# Side-chain changes in a minibinder against a Streptomyces secreted protein

The target is a secreted protein from Streptomyces.

Target sequence: MHARTTICAVVLLLAATACAGPGHTDEPDARPKQATAKPVPAAGALKIGVGHHWSDTDTDGSHISGTTTVMGYTQPAKGATLSDDVTDVPHPVWATLDVRLCADATSTTVMASQTPWSLGFPDGTRGRAPLFSGSGVPKPEYPTGSAAVRPGSCLRGKITFAVERGTRPDQVIYDVESRDPVGWAVPAA

Starting minibinder: MVKIHEGKNFTVYLEVEEFKGIITLTAYFKFPDGEIIYARWSFRNDPEKQLEFVRAYNKYVEKLLSK

Predicted starting complex, target first:
């Protein structure tokens, strides 16, 4: 019932906007800068490739657990041809984050997405991947929406970030609201 | 999949899926040169997340139409 009501409302809003065209005044960018995000202590940052094991209770009360790993970070991204229009980052350089999630055999199904991932910068700010992706991002792409990871299975893929030219993150941050954030140290260029 | 905009510079398709109480909205923007841009967002029945998607969609469309 609620899902059908949500679907109808979204379709109507998107269709009305497209028909009305330019001039629709709306809220600022829906993906705000994460200037108020919880800090991740540098002393607690993991080395790239080191897995972080976690356990949790999903929203339906089921047990979930797994291991999340940053496999690599590349700036500039290899082969990225994504349009600059998808980001508000000035003078963007594309970067690729390679991540893996493995659900424990004892877990129930884990839902994976790009949402908990961000880059941490030396000035304390964070950057998230653009909401928009496209045919020009490096493959395989980590799910932009939710995807199921079955117990005992793994999912690995790439997340494309816009980074301001001349800047470089010092951490990759995995921040699930119900848990403490975890960081991986990004090596200096 | 539903076409929700057709214009000279791009066409937009909307796909909506539900799985285990998670709603996934996908807007596909297809351009004349064959480039595809998409926004895909998954959320449980949460009106704030729905509005966030709509705002991001509108902002991107404004950029495209202002060119």
């Amino acid at each position: 019932m609620h899902a059908r009501t949500t679907i109808c409302a979204v379709v109507l809003l998107l269709a009305a906007t497209a028909c009305a065209g330019p001039g629709h005044t709306d809220e600022p960018d829906a993906r705000p800068k994460q200037a108020t995000a919880k800090p991740v202590p540098a002393a607690g940052a993991l080395k790239i490739g080191v897995g972080h094991h976690w356990s949790d209770t999903d929203t339906d009360g089921s047990h979930i657990s797994g291991t999340t790993t940053v496999m690599g970070y590349t700036q500039p991204a290899k082969g990225a041809t994504l349009s600059d229009d998808v980001t508000d980052v000035p003078h963007p350089v594309w970067a690729t984050l390679d991540v893996r999630l493995c659900a424990d055999a004892t877990s129930t199904t884990v839902m994976a997405s790009q949402t908990p991932w961000s880059l941490g910068f030396p000035d304390g700010t964070r950057g998230r991947a653009p909401l928009f992706s496209g045919s020009g991002v490096p493959k395989p792409e980590y799910p932009t929406g939710s995807a199921a990871v079955r117990p005992g299975s793994c999912l690995r893929g790439k997340i494309t970030f816009a980074v301001e030219r001349g800047t470089r993150p010092d951490q990759v941050i995995y921040d699930v609201e119900s848990r403490d954030p975890v960081g991986w140290a990004v090596p200096a260029a | 999949m539903v076409k929700i905009h057709e214009g000279k510079n791009f066409t937009v398709y909307l796909e909506v899926e539900e799985f285990k109480g998670i709603i996934t909205l996908t807007a596909y923007f297809k351009f004349p040169d064959g480039e595809i841009i998409y926004a895909r967002w998954s959320f449980r029945n949460d009106p704030e997340k729905q509005l966030e998607f709509v705002r991001a969609y509108n902002k991107y469309v404004e950029k495209l139409l202002s060119k």

All structures and outcomes described here are computational predictions, and none has been measured.

## R55F and L65I

Changing R to F at position 55 and L to I at position 65, both in the binder's helix, leaves computed binding about the same. F55 reaches target R31, while I65 gives up the leucine's contact with target P22. The starting design is kept.

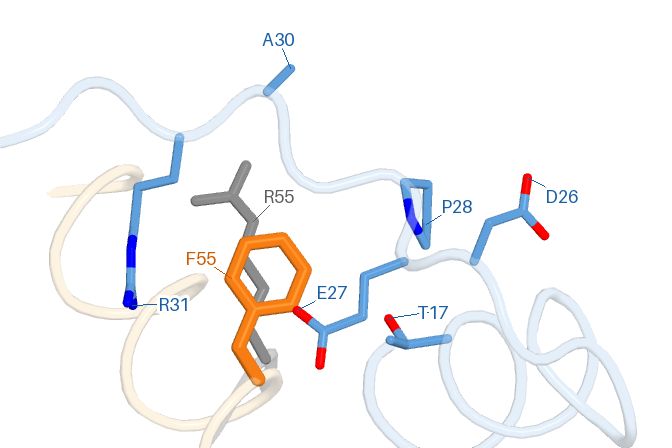
R55F near target T17 and R31, with the old side chain gray, the new one orange and target residues blue. In every panel, a dashed line is a polar contact in that particular model; the text follows the consensus of the predictions, so the two can differ.

## A39L and L65K

With A to L at position 39 and L to K at position 65, computed binding goes up. On the binder's fourth strand, A39 touches only target F132, whereas the longer leucine also reaches L131. K65 has no lasting target contact, so fuller hydrophobic coverage at 39 is the likelier cause, although neither change is tested alone. Both are carried forward.

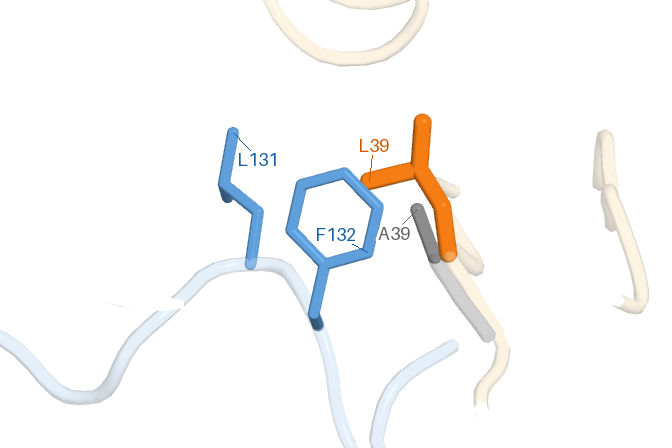
A39L beside target L131 and F132.

## R44Q and K67R

The variant with R to Q at position 44 and K to R at position 67 ranks level with the best design so far and is not adopted. Glutamine in the binder's loop preserves the hydrogen bond to target T59, and the terminal arginine preserves the salt bridge to target D85.

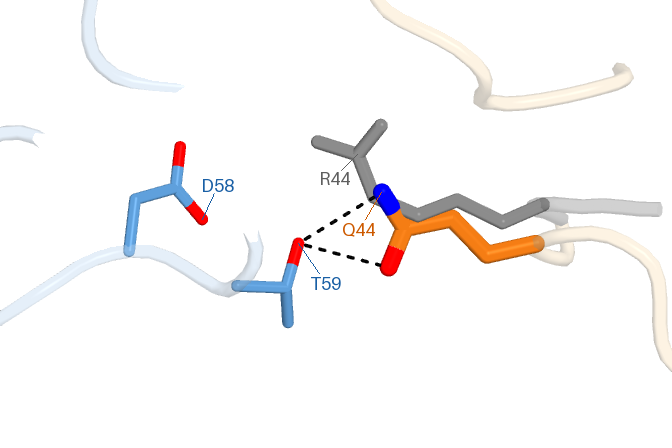
R44Q beside target D58 and T59.

## K59R and K63Y

Replacing K with R at position 59 and K with Y at position 63 is predicted to weaken binding. Both helix lysines form salt bridges with target D88, and neither replacement does. R59 only grazes target residues 27–30, and Y63 hydrogen-bonds to target D85 but carries no charge. Losing the pairing with D88 plausibly explains the decline, and the lysines stay.

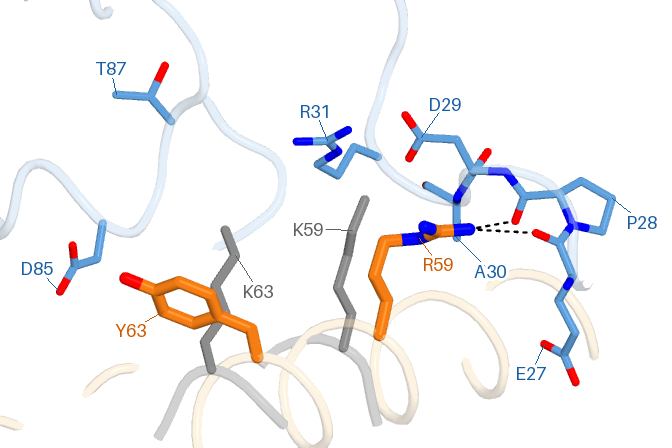
K59R and K63Y with target E27 to R31, D85 and T87.

## Y38H and L39A

Changing Y to H at position 38 and L to A at position 39 gives a variant that ranks lower and is set aside. H38 keeps the fourth strand's backbone pairing with target S133 but trades a hydrogen bond to target E141 for one to T144. Binder I36 also loses its backbone bonds to target S135. A39 no longer reaches target L131, undoing the earlier gain in coverage, though either change could contribute.

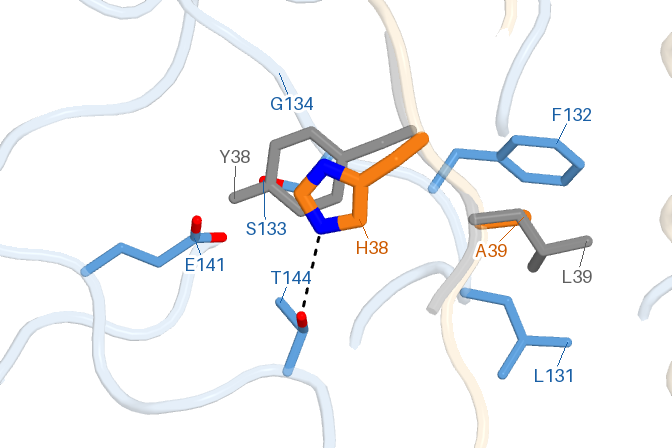
Y38H and L39A with target L131 to G134, E141 and T144.

## N58R and E62S

Computed binding hardly moves with N to R at position 58 and E to S at position 62, and neither helix change is kept. Arginine reproduces the asparagine's hydrogen bond to target T17, and neither residue at 62 engages the target consistently.

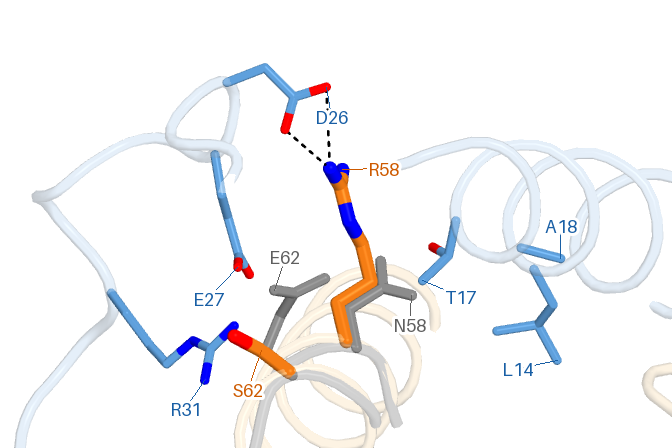
N58R and E62S near target T17, E27 and R31.

## W41H and Q50Y

The combination of W to H at position 41 and Q to Y at position 50 ranks higher and becomes the best design so far. In the binder's helix, Q50 touches target V10, while the tyrosine ring spans both V10 and L13, a good match for this nonpolar target helix.

On the fourth strand, the smaller H41 still contacts target L131. Binder R40 gains a backbone hydrogen bond with L131, and binder E52 now lies against that leucine. Removing the bulky tryptophan may let the strands pair more fully, but the contributions of the two changes cannot be separated.

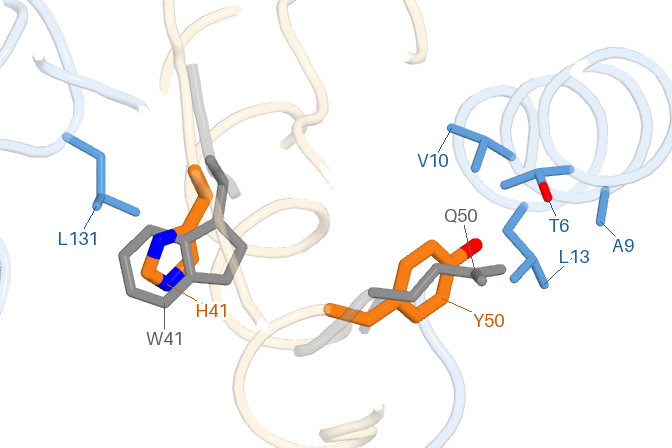
Q50Y and W41H with target V10, L13 and L131.

## I36L and Y60P

Computed binding goes down sharply with I to L at position 36 and Y to P at position 60, and both are discarded. L36 retains the strand's backbone bonds to target S135. In the helix, Y60 covers target D85, V86 and F132, whereas proline reaches only F132. The backbone bond between binder R40 and target L131 also disappears. Position 60 is the likelier culprit, since proline removes a broad ring and tends to distort helices.

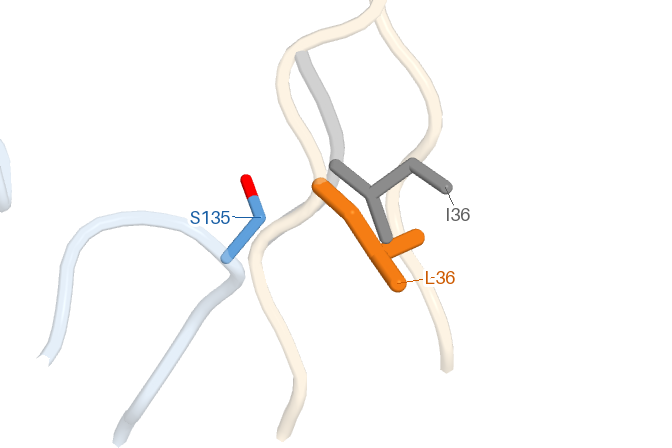
I36L beside target S135.

## V2A and Y38R

Neither gain nor loss is evident when V becomes A at position 2 and Y becomes R at position 38. The first-strand valine only brushes target I7, so there is little to lose. R38 keeps the backbone pairing with target S133 and forms a salt bridge with E141, perhaps offsetting the lost ring contacts. The binder shifts on the target, and the variant is not retained.

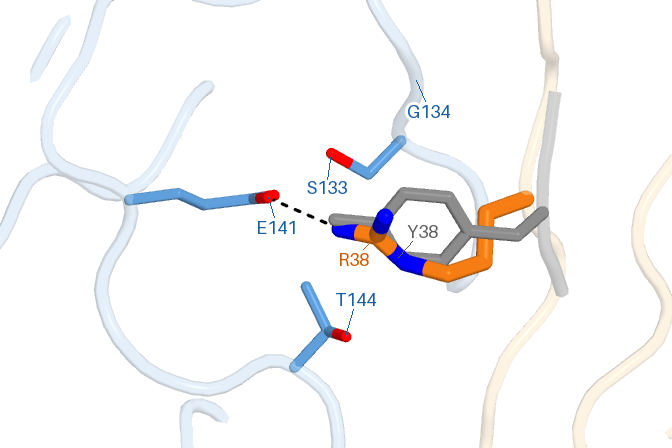
Y38R with target S133, G134, E141 and T144.

## I36E and Y60F

With I to E at position 36 and Y to F at position 60, the design ranks about the same, so the best design so far stands. Even a charged residue at 36 maintains the bonds to target S135, as these use the binder's backbone. F60 covers target D85, V86 and F132 as tyrosine does, suggesting that the hydroxyl is dispensable.

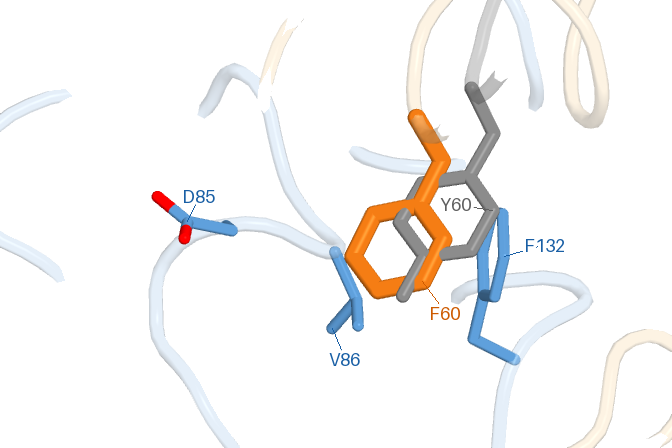
Y60F with target D85, V86 and F132.

## R40F and Y60A

Changing R to F at position 40 and Y to A at position 60 makes the design far less likely to bind, by the model, and neither is kept. F40 loses the hydrogen bond to target T144 but spreads across Q114 and L131 to S133. A60, like proline, loses target D85 and V86. Because alanine suits helices, this second large drop points to the missing ring, although F40 may share responsibility.

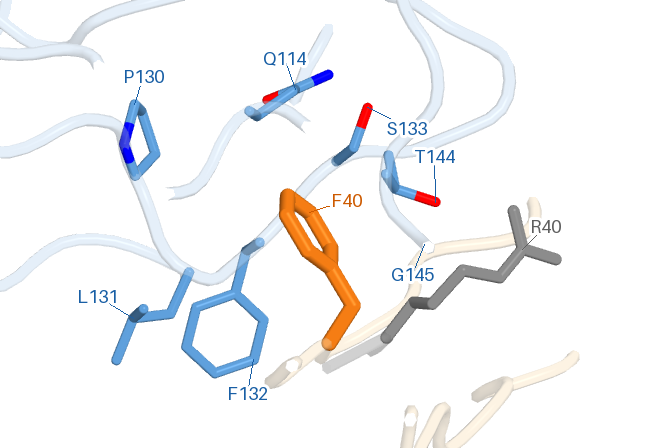
R40F with target Q114, P130 to S133, T144 and G145.

## F29Y and L39R

The variant carrying F to Y at position 29 and L to R at position 39 ranks far worse and is dropped. Y29, on the third strand, sits more firmly against target F132, and R39 still touches L131 and F132, so these contacts alone do not explain the result. A plausible cause is the cost of burying arginine's charge against hydrophobic side chains, though the added hydroxyl at 29 could also interfere.

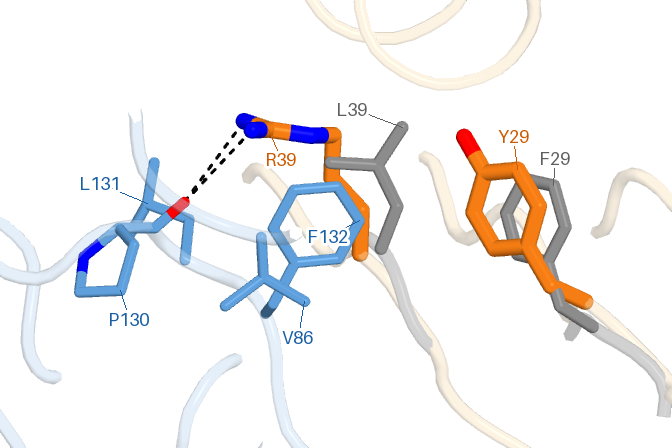
L39R and F29Y with target V86 and P130 to F132.

## F29L and Y38H

Predicted binding is essentially unchanged by F to L at position 29 and Y to H at position 38, which are not carried forward. L29 gives up only a marginal contact with target F132. H38 again bonds to target T144 in place of E141, and binder I36 again loses its bonds to target S135. Since histidine is tolerated here, the earlier decline with Y38H and L39A more probably reflects the loss of leucine.

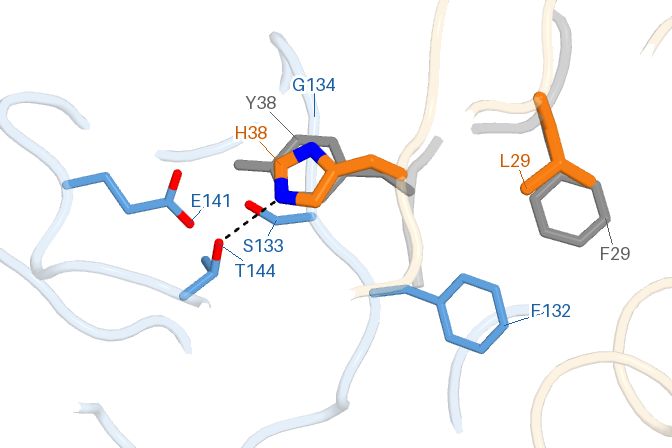
Y38H and F29L with target F132 to G134, E141 and T144.

## I22E and Y60F

Substituting I with E at position 22 and Y with F at position 60 leaves the ranking much as it was, and neither is adopted. On the third strand, E22 exchanges a nonpolar contact with target M111 for a hydrogen bond to S146, while binder S42 loses its hold on target G145 and S146. F60 again preserves the tyrosine's contacts.

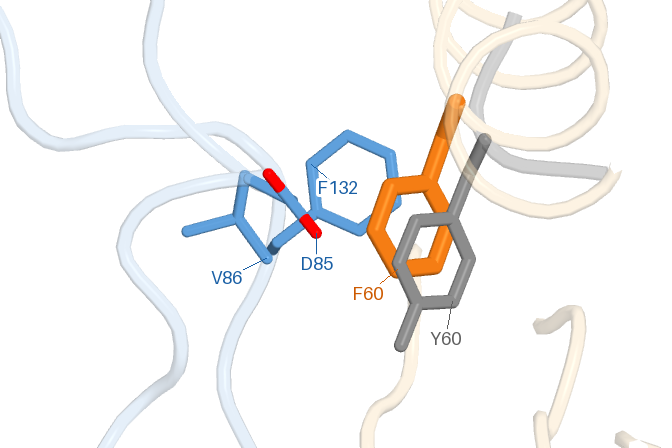
Y60F beside target D85, V86 and F132.

## L25F and L51E

A variant with L to F at position 25 and L to E at position 51 ranks alongside the best design so far without replacing it. The third strand loses its contact from position 25 to target V10, apparently at little cost. Helix position 51 has no persistent target contact with either side chain.

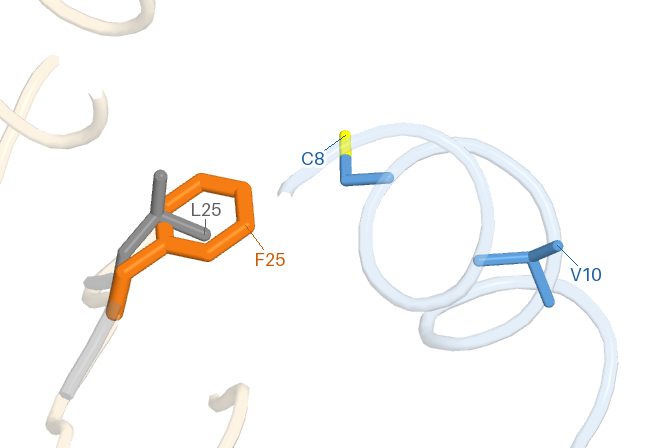
L25F near target C8 and V10.

## V54I and Y57L

Changing V to I at position 54 and Y to L at position 57, both in the helix, is predicted to weaken binding, and the variant is not kept. I54 still meets target L14, but L57 loses the tyrosine's contact with it. The binder shifts, and its first two strands lose contacts with target T6, V10 and V11. The missing ring, crowding by isoleucine, or both may unsettle this hydrophobic surface.

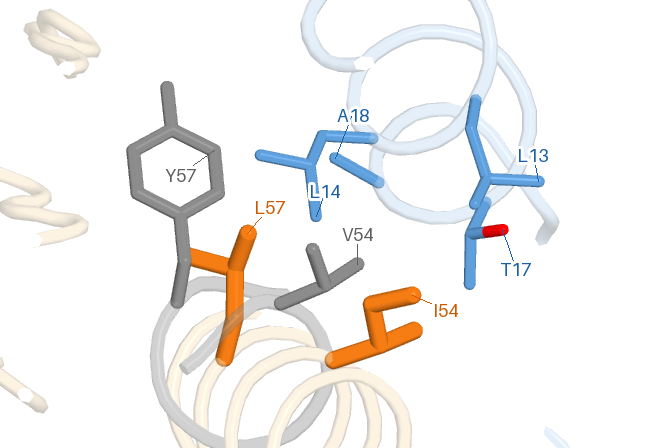
V54I and Y57L with target L13, L14, T17 and A18.

## The final design

The best design overall carries A39L, W41H, Q50Y and L65K. It ranks far better than the starting design, and its interface is predicted with confidence.

Final sequence: MVKIHEGKNFTVYLEVEEFKGIITLTAYFKFPDGEIIYLRHSFRNDPEKYLEFVRAYNKYVEKLKSK

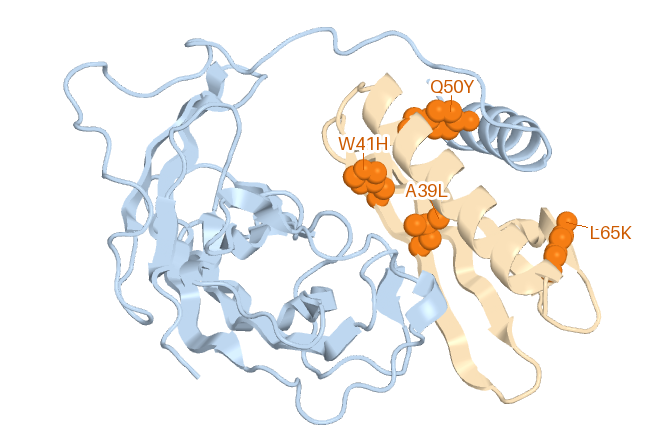
The final complex, with the target pale blue, the binder pale orange and side chains that differ from the start as orange spheres.

## What this target wants from a binder

The predictions favor a strand, binder positions 36–42, paired through its backbone with target L131 to S135. Position 39 is best served by leucine against target L131 and F132, and histidine suffices at 41. Positions 36 and 38 accept varied side chains.

In the binder's helix, the model favors an aromatic ring, Y or F, at 60 over target D85, V86 and F132, and lysines at 59 and 63 near target D88. The target's nonpolar helix, around V10, L13 and L14, is well matched by binder Y50, V54 and Y57.

The changes to avoid, each inferred from paired substitutions, are proline or alanine at 60, arginine or alanine at 39, losing both salt bridges to target D88, and combining isoleucine at 54 with leucine at 57.